The target is a deazaflavin-dependent nitroreductase from Actinomycetes.

Target sequence: MTDPRLSIRPPEWLKDVNAQIMSDPESSAAVLTVVGRRSGTPRRTPVTLYETEGSRYLVGGFPGADWVRNVRAAETAELSVAGTEERIRLVELDAASAEPILRAWPEVTPDGVAIMRDAGVIPDVTPDSLAAVAGLCPVFRVESA

Starting minibinder sequence: SKELRERLQKAFDKPIHEIVEEIRKLVERETGNREITRAVHPFLMLSAYQLKRAFRRFLRRELQ

Folding the sequences together gives this model.
């Protein structure tokens, strides 16, 4: 049985917020650039970069997001943090390895998990609810390419 | 120090998130209107972003 949450996309209004973030030269946001699978052109998305114990992670909080699909189709991507660009490879974790990263997500990005809740990905913003979507919301480890 | 700036930024950002959540809930409760509530949310997120950014710039300027 297919989980209907696999089709949940970021809310449309988030596009405007993301565009403002990406146009801000003072922004500290991490920006992921990956080739769009259908368009073949670079697609840019602000992402939350979580660093813990010497490793860096991205979480697809909306399973149906375009960047998640594009990352799975791409071999490499570009990550820009504070104007420093890095060619990266994203390695998707299994559910067991993803679980502790998701459990931390409410503290990492309170605003992000609130939007996930409102979109119906999670019932509330507790660590247990985030851990429970391991295997639904992908977690990627960021490696230098 | 960078570590001090990061701690102060986190301490600043947390109540901003709480205020955004409270205002969003208030708008939903007082209007009973999902369309108005949805229109207010992007405004709150952008406003909070700009306030957090202003504080980050202040800390970079004033603290080593």
């Amino acid at each position: 049985m297919t989980d209907p949450r696999l089709s949940i996309r970021p809310p449309e209004w988030l596009k405007d917020v993301n565009a403002q973030i990406m146009s801000d030269p003072e922004s500290s946001a991490a920006v992921l650039t990956v080739v769009g699978r259908r368009s073949g052109t670079p697609r840019r998305t602000p992402v939350t970069l979580y660093e813990t114990e010497g490793s860096r992670y991205l979480v697809g909080g909306f399973p149906g997001a375009d960047w998640v699909r594009n990352v799975r189709a791409a071999e490499t991507a570009e990550l820009s943090v504070a104007g420093t660009e890095e060619r990266i490879r994203l390695v998707e974790l299994d559910a067991a390895s993803a679980e502790p990263i998701l459990r931390a997500w409410p503290e990492v990005t309170p605003d992000g998990v609130a939007i996930m809740r409102d979109a119906g990905v999670i019932p509330d913003v507790t660590p247990d609810s985030l851990a429970a979507v391991a295997g639904l919301c992908p977690v990627f480890r960021v490696e230098s390419a | 120090s960078k570590e001090l700036r990061e701690r102060l930024q986190k301490a600043f950002d947390k109540p901003i998130h709480e205020i955004v959540e409270e205002i969003r809930k208030l708008v939903e409760r007082e209007t009973g209107n999902r369309e108005i509530t949805r229109a207010v949310h992007p405004f709150l997120m952008l406003s909070a972003y700009q306030l957090k950014r202003a504080f980050r710039r202040f800390l970079r300027r004033e603290l080593q």

All structures and binding outcomes here are computer predictions, not measurements.

The first candidate combines p.His17Asn, p.Glu21Asp and p.Leu46Pro, and ranks worse than the starting design, which remains the reference. In that design, binder His17 hydrogen-bonds to target Asp111, binder Glu21 forms a salt bridge with target Arg117, and binder Leu46 rests against target Val17 and Gln20. The candidate cannot be placed reliably. Shorter side chains may fall short of their partners, and proline may distort the binder's second helix, but these effects cannot be separated.

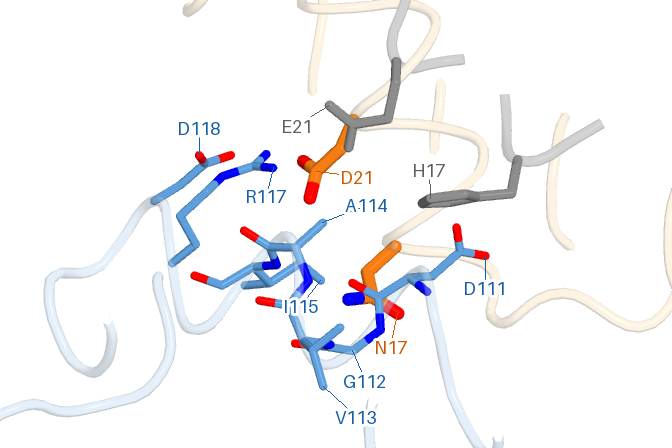
Mutations p.His17Asn and p.Glu21Asp overlaid on the reference pose near target Asp111 and Arg117, with old side chains gray, new ones orange and target residues blue. The close-ups each come from a single predicted structure, whose polar contacts are dashed; the text follows the consensus of the predictions, so the two can differ.

With p.Ile16Val, p.Pro42Ala and p.Met45Ile, predicted affinity is essentially unchanged. Binder position 16 makes no lasting contact with either residue, and Ala42 meets target Trp13 as proline does. Binder Ile45 keeps methionine's contacts with target Trp13 and Asp111 and adds Val17, without a net benefit.

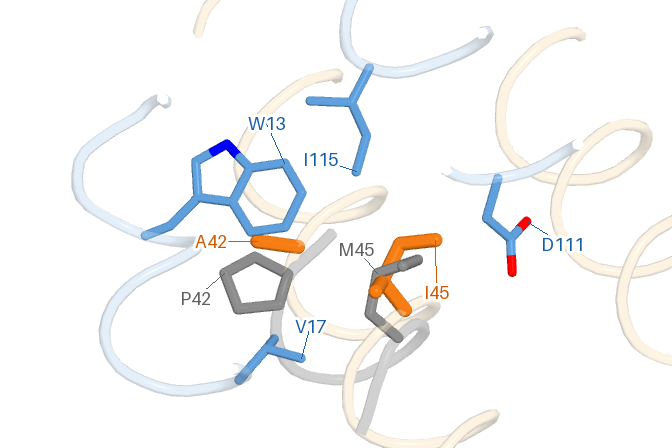
Mutations p.Met45Ile and p.Pro42Ala beside target Trp13, Val17, Asp111 and Ile115.

A candidate carrying p.Pro42Ala, p.Leu46Phe and p.Arg60Lys comes out level with the reference. Binder Ala42 still touches target Trp13, while Phe46 keeps target Val17 and trades Gln20 for Asp16. Binder Lys60 lies against target Glu26 without arginine's salt bridge. Elsewhere, binder Tyr49 gains target Val17 but loses its hydrogen bond to Asp24, and binder Arg24 and His41 let go of target Asp118 and Trp13, respectively. The contacts do not explain why these losses cost so little.

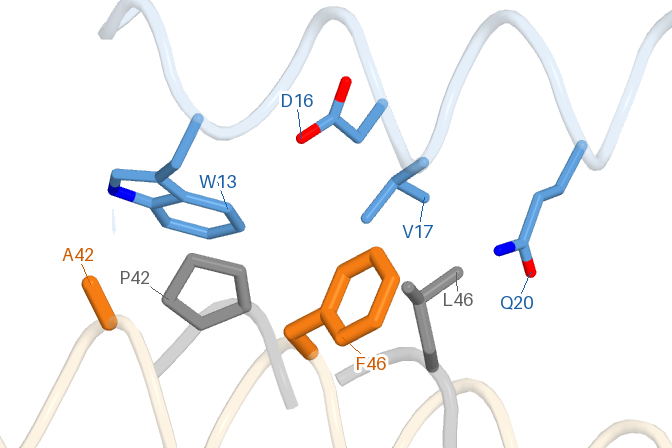
Mutations p.Leu46Phe and p.Pro42Ala near target Trp13, Asp16, Val17 and Gln20.

The single mutation p.His41Phe decreases predicted affinity. Binder His41, in the second helix, leans on target Trp13. Phenylalanine might seem a natural partner for tryptophan, yet the model finds no dependable arrangement for the complex. The larger, nonpolar ring may fit poorly among its present neighbours.

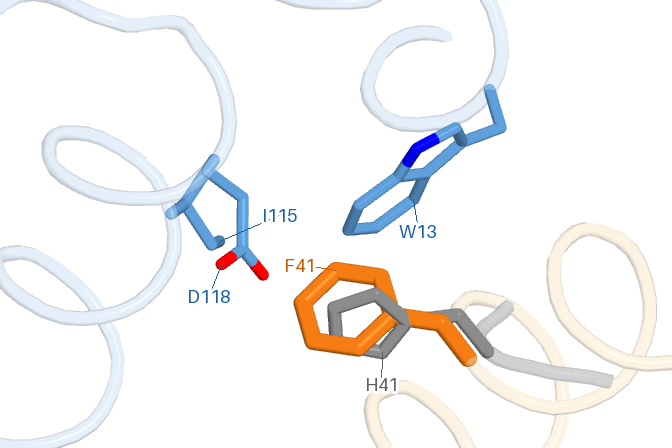
Mutation p.His41Phe overlaid on the reference pose, with target Trp13, Ile115 and Asp118.

The candidate with p.Leu46Lys ranks about the same as the reference. Binder position 46 gives up leucine's contacts with target Val17 and Gln20, and the lysine forms a salt bridge with target Asp16. The charge pair plausibly makes up for the lost packing.

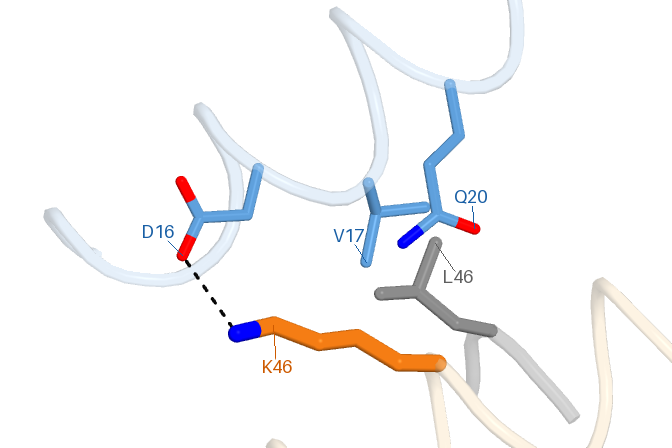
Mutation p.Leu46Lys beside target Asp16, Val17 and Gln20.

Introducing p.Gln50Ala makes no appreciable difference to the prediction. Binder Gln50 hydrogen-bonds to target Gln20, whereas alanine has no persistent partner. That bond appears dispensable here, perhaps because water can satisfy the same polar groups.

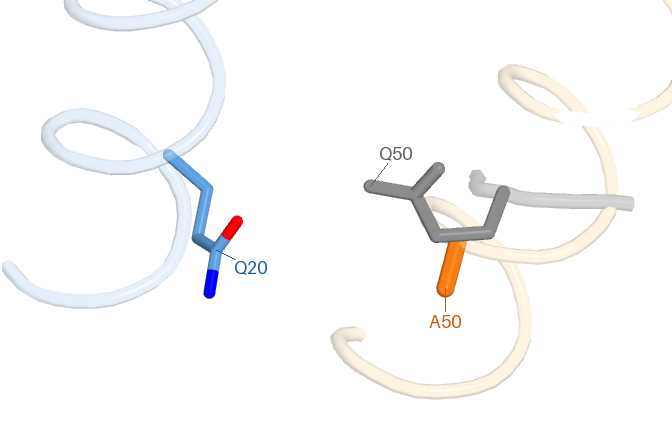
Mutation p.Gln50Ala opposite target Gln20.

With p.Pro42Phe, the binder is less likely to bind, by the model. Its compact Pro42 sits against target Trp13, and the phenylalanine version has no trustworthy placement. Since alanine is tolerated here, the likely problem is too much bulk beside the tryptophan.

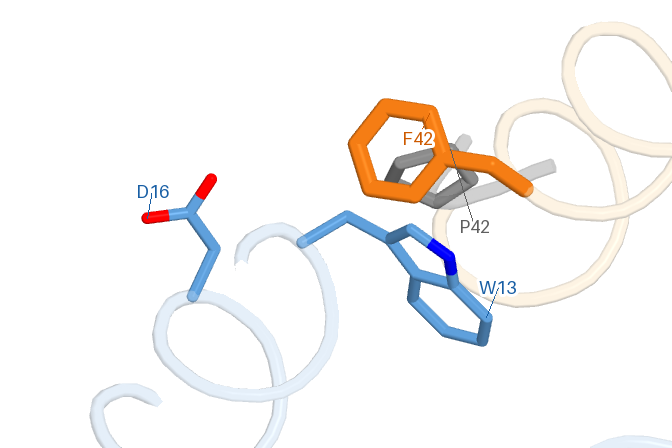
Mutation p.Pro42Phe near target Trp13 and Asp16.

Mutation p.His17Ile comes out behind in the prediction. Binder His17, in the first helix, touches target Pro110 and both touches and hydrogen-bonds to Asp111. The candidate's binding geometry is uncertain, but an isoleucine side chain cannot supply that bond and may be a poor neighbour for a carboxylate.

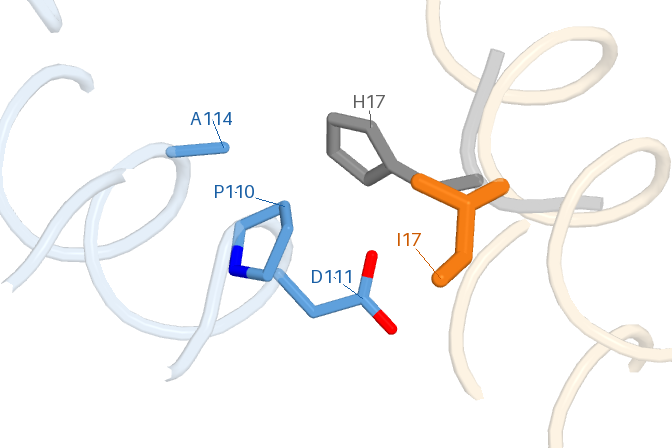
Mutation p.His17Ile near target Pro110, Asp111 and Ala114.

Predicted affinity decreases when p.Lys10Asn, p.Arg24Tyr and p.Arg60Tyr are made together. Binder Lys10 has no regular partner, but binder Arg24 and Arg60 form salt bridges with target Asp118 and Glu26, respectively. The model cannot settle on a complex. Removing positive charge opposite acidic residues is a plausible cause, although no one mutation can be blamed.

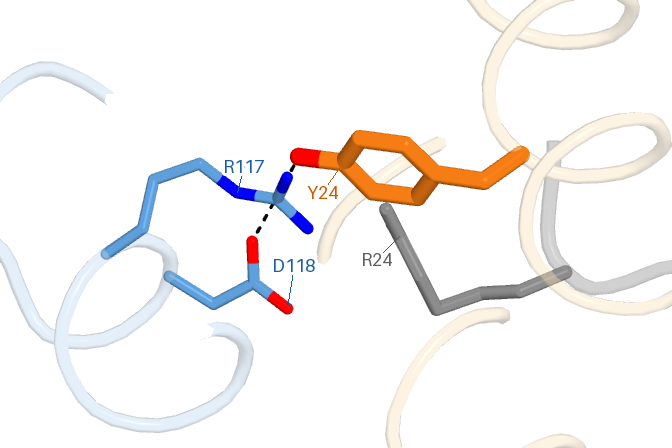
Mutation p.Arg24Tyr beside target Arg117 and Asp118.

The combination of p.His41Phe, p.Met45Ile and p.Leu46Lys ranks far better and becomes the reference, with all three mutations carried forward. Where histidine touches only target Trp13, binder Phe41 also reaches Ala114, Ile115 and Asp118. Binder Ile45 keeps target Trp13 and exchanges Asp111 for Ile115, while binder Lys46 leaves target Val17 and Gln20 to lie along Trp13 and pair with Asp16. Binder Tyr49 again gains target Val17 at the cost of its bond to Asp24. Binder Arg24 loses its bridge to target Asp118 and rests against Arg117, and binder His17 loses its packing with target Asp111 but keeps the hydrogen bond.

None of these mutations helps in earlier candidates, and p.His41Phe alone is harmful. They therefore seem to cooperate, perhaps because reshaping the next helical turn lets the phenyl ring settle against the target's nonpolar side chains.

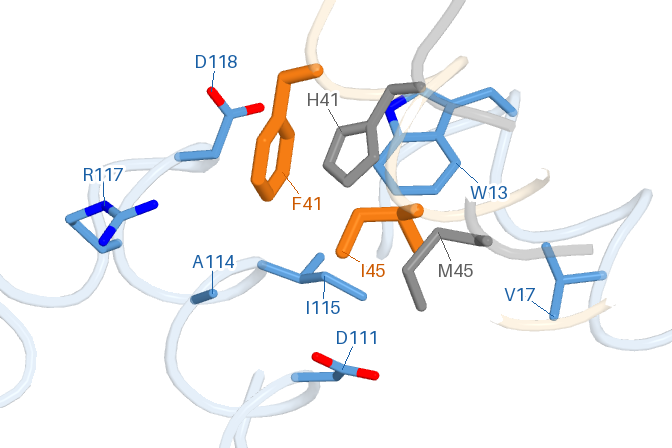
Mutations p.His41Phe and p.Met45Ile among target Trp13, Val17, Asp111, Ala114, Ile115 and Asp118.

Against this new reference, p.Glu21Arg decreases predicted affinity sharply. Binder Glu21 forms a salt bridge with target Arg117, and the mutant yields no credible complex. Reversing the charge presumably turns attraction into repulsion, in a region where binder Arg24 already brings positive charge close to the same target arginine.

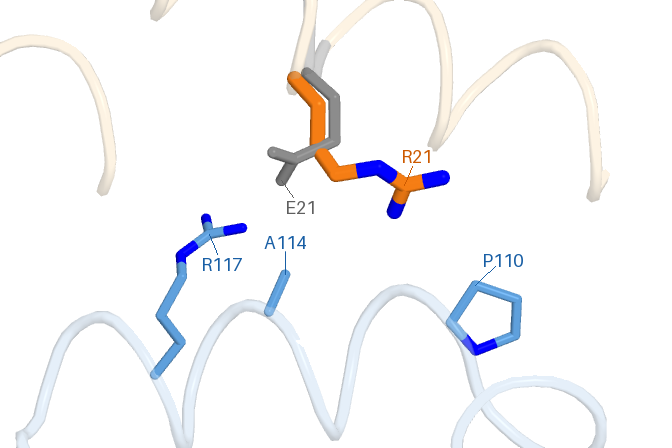
Mutation p.Glu21Arg overlaid on the reference pose near target Pro110, Ala114 and Arg117.

The candidate bearing p.Arg60Tyr falls far behind in the prediction. In the reference, binder Arg60, near the end of the second helix, lies against target Glu26 and hydrogen-bonds to its backbone. With tyrosine, the binder's position is unresolved. This acidic loop may prefer a flexible, positive side chain, which also fits the earlier tolerance of lysine.

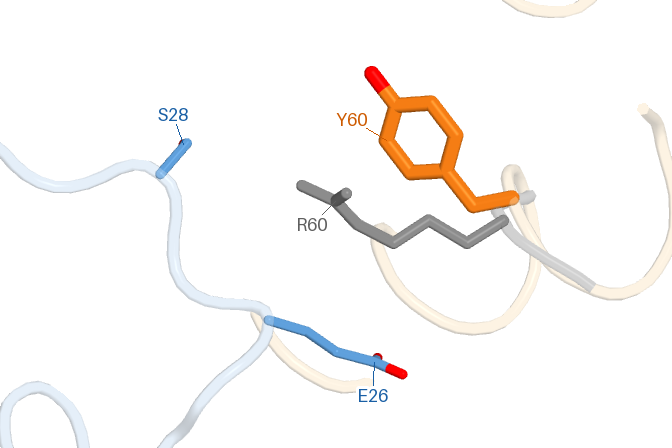
Mutation p.Arg60Tyr overlaid on the reference pose beside target Glu26 and Ser28.

Made on its own, p.Pro42Ala increases predicted affinity, and the candidate becomes the reference. Alanine keeps proline's contact with target Trp13. The new contacts arise a turn away, where binder Arg38 gains a salt bridge to target Asp118 and a hydrogen bond to its backbone. Replacing proline may let the helix adjust enough to bring that arginine into reach. The two earlier candidates containing this mutation show no gain, so its value appears to depend on the surrounding sequence.

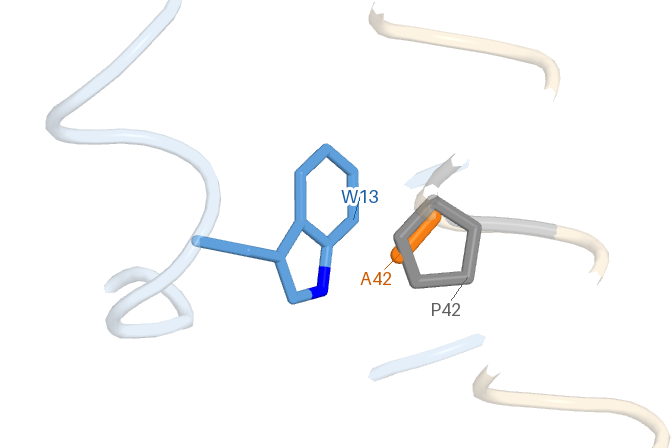
Mutation p.Pro42Ala against target Trp13.

Together, p.Lys14Arg, p.Lys25Ala and p.Arg61Glu leave the ranking much as it is, and they are not kept. None of these binder positions engages the target consistently before or after mutation, which probably explains why even a charge reversal is tolerated.

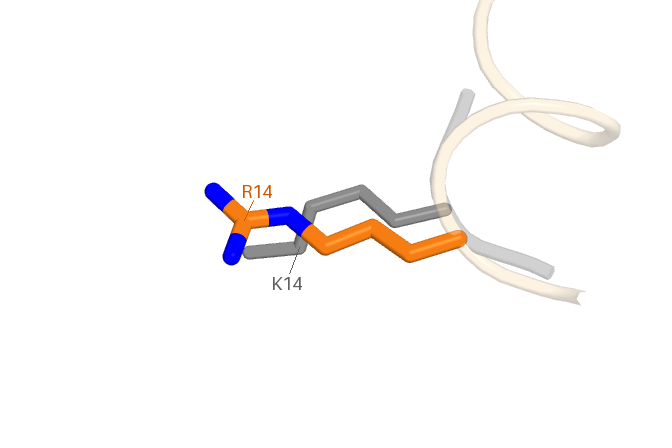
Mutation p.Lys14Arg, with no target residue near enough to be drawn.

Mutation p.Phe41Leu makes the design far less likely to bind, by the model. Binder Phe41 spans target Trp13, Ala114, Ile115 and Asp118, whereas leucine retains only Asp118. Binder Ile45 picks up target Ile115, but this does not compensate. Hydrophobic character alone seems insufficient, and the ring's breadth is probably needed to connect the two target helices.

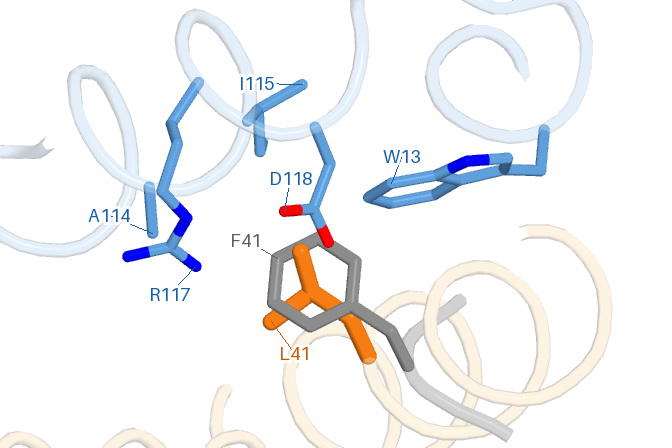
Mutation p.Phe41Leu among target Trp13, Ala114, Ile115, Arg117 and Asp118.

The candidate with p.His17Trp, p.Phe41Lys and p.Gln50His ranks far worse. It replaces the binder's hydrogen-bond partners for target Asp111 and Gln20 and puts a charge where the phenyl ring sits, and no convincing complex emerges. Earlier single mutations make binder positions 17 and 41 stronger suspects than 50, but the individual effects are unknown.

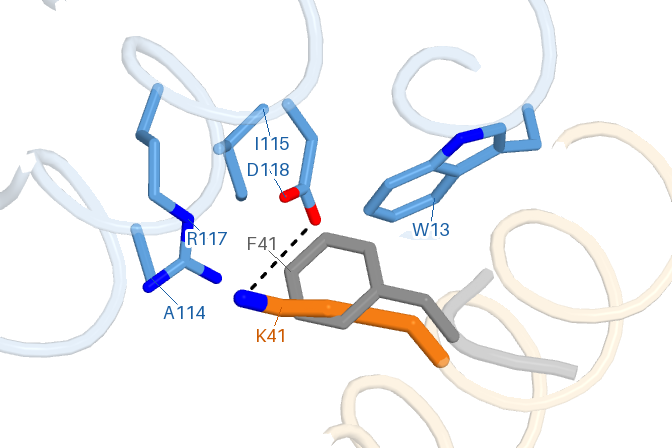
Mutation p.Phe41Lys near target Trp13, Ala114, Ile115 and Asp118.

With p.Arg24Gln, p.Lys52Arg and p.Arg57Lys, predicted affinity drops steeply. Binder Gln24 replaces a like-charge encounter with a hydrogen bond to target Arg117, and binder Arg52 preserves lysine's salt bridge to target Asp111. However, binder Lys57 only grazes target Asp24 and Glu26, both of which Arg57 holds in salt bridges, and binder Ile45 loses the contact with target Asp111 that it has in the reference. These losses may outweigh the new bond, suggesting that conserving charge need not conserve an interaction.

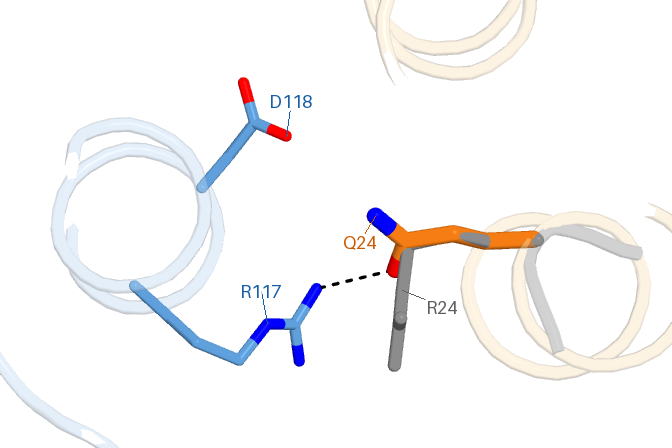
Mutation p.Arg24Gln beside target Arg117 and Asp118.

Mutation p.Ala42Ile comes out behind the reference. Isoleucine still touches target Trp13, but binder Arg38 loses its hydrogen bond to the backbone of target Asp118. The branched side chain may hold the helix slightly away, consistent with the poor showing of phenylalanine at this position.

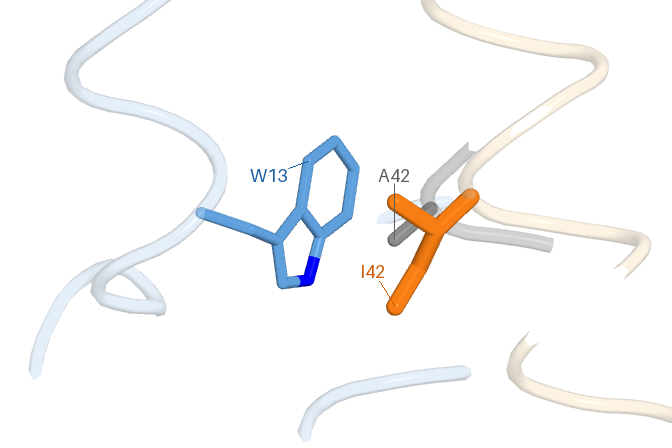
Mutation p.Ala42Ile against target Trp13.

The candidate with p.Tyr49Arg is much less likely to bind, by the model. Binder Tyr49 covers target Val17, Gln20 and Ile21, and arginine keeps Val17 and Ile21 but misses Gln20. Binder Gln50 also loses its hydrogen bond to target Gln20, and binder Arg56 its salt bridge to target Asp24. A flexible, charged chain probably covers this largely nonpolar surface less well than a ring and unsettles its neighbours.

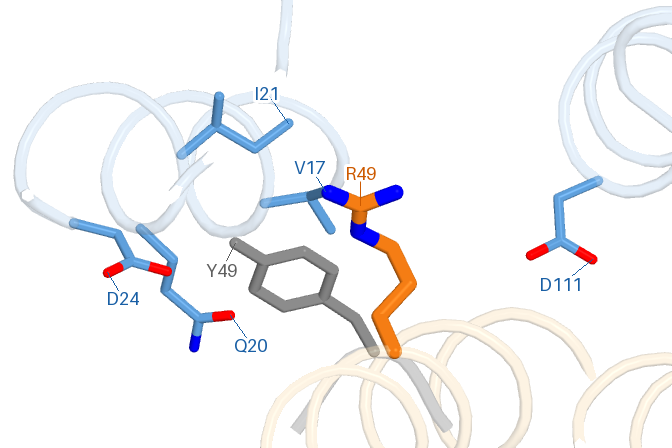
Mutation p.Tyr49Arg near target Val17, Gln20, Ile21, Asp24 and Asp111.

The best design overall carries p.His41Phe, p.Pro42Ala, p.Met45Ile and p.Leu46Lys. It ranks far better than the starting design, and its interface is predicted with confidence.

Final sequence: SKELRERLQKAFDKPIHEIVEEIRKLVERETGNREITRAVFAFLIKSAYQLKRAFRRFLRRELQ

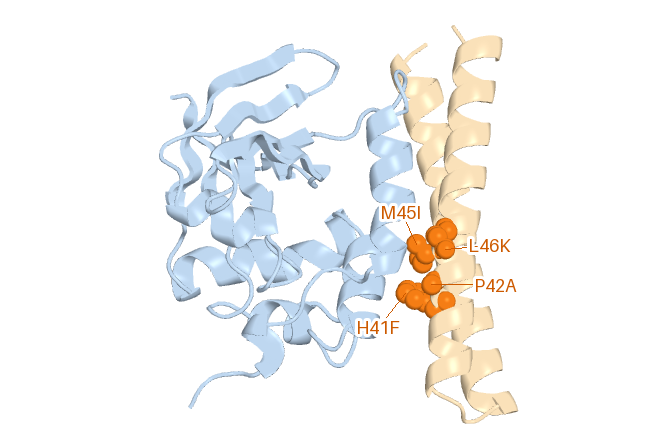
The whole final complex, with the target pale blue, the binder pale orange and side chains that differ from the start shown as orange spheres.

The predictions favor a binder that fits closely around target Trp13 and the adjacent Ala114 and Ile115. On the binder, this means phenylalanine at 41, supported by isoleucine at 45 and by a lysine at 46 that reaches target Asp16, a set best kept together. Binder position 42 does best with a small alanine, which seems to let Arg38 engage target Asp118. Binder Tyr49 supplies another ring, over target Val17, Gln20 and Ile21.

Around this core, the model favors complementary polar groups: binder His17 and Lys52 for target Asp111, binder Glu21 for target Arg117, and binder arginines at 53, 56, 57 and 60 along the loop bearing target Asp24 and Glu26. Not all of these are tested individually. Binder positions 14, 16, 25 and 61 appear permissive, as does 50 in the starting design. The changes to avoid, by these predictions, are bulk at binder position 42, loss of the ring at 41 or 49 once the core is assembled, isoleucine at 17, positive charge at 21 and tyrosine at 60.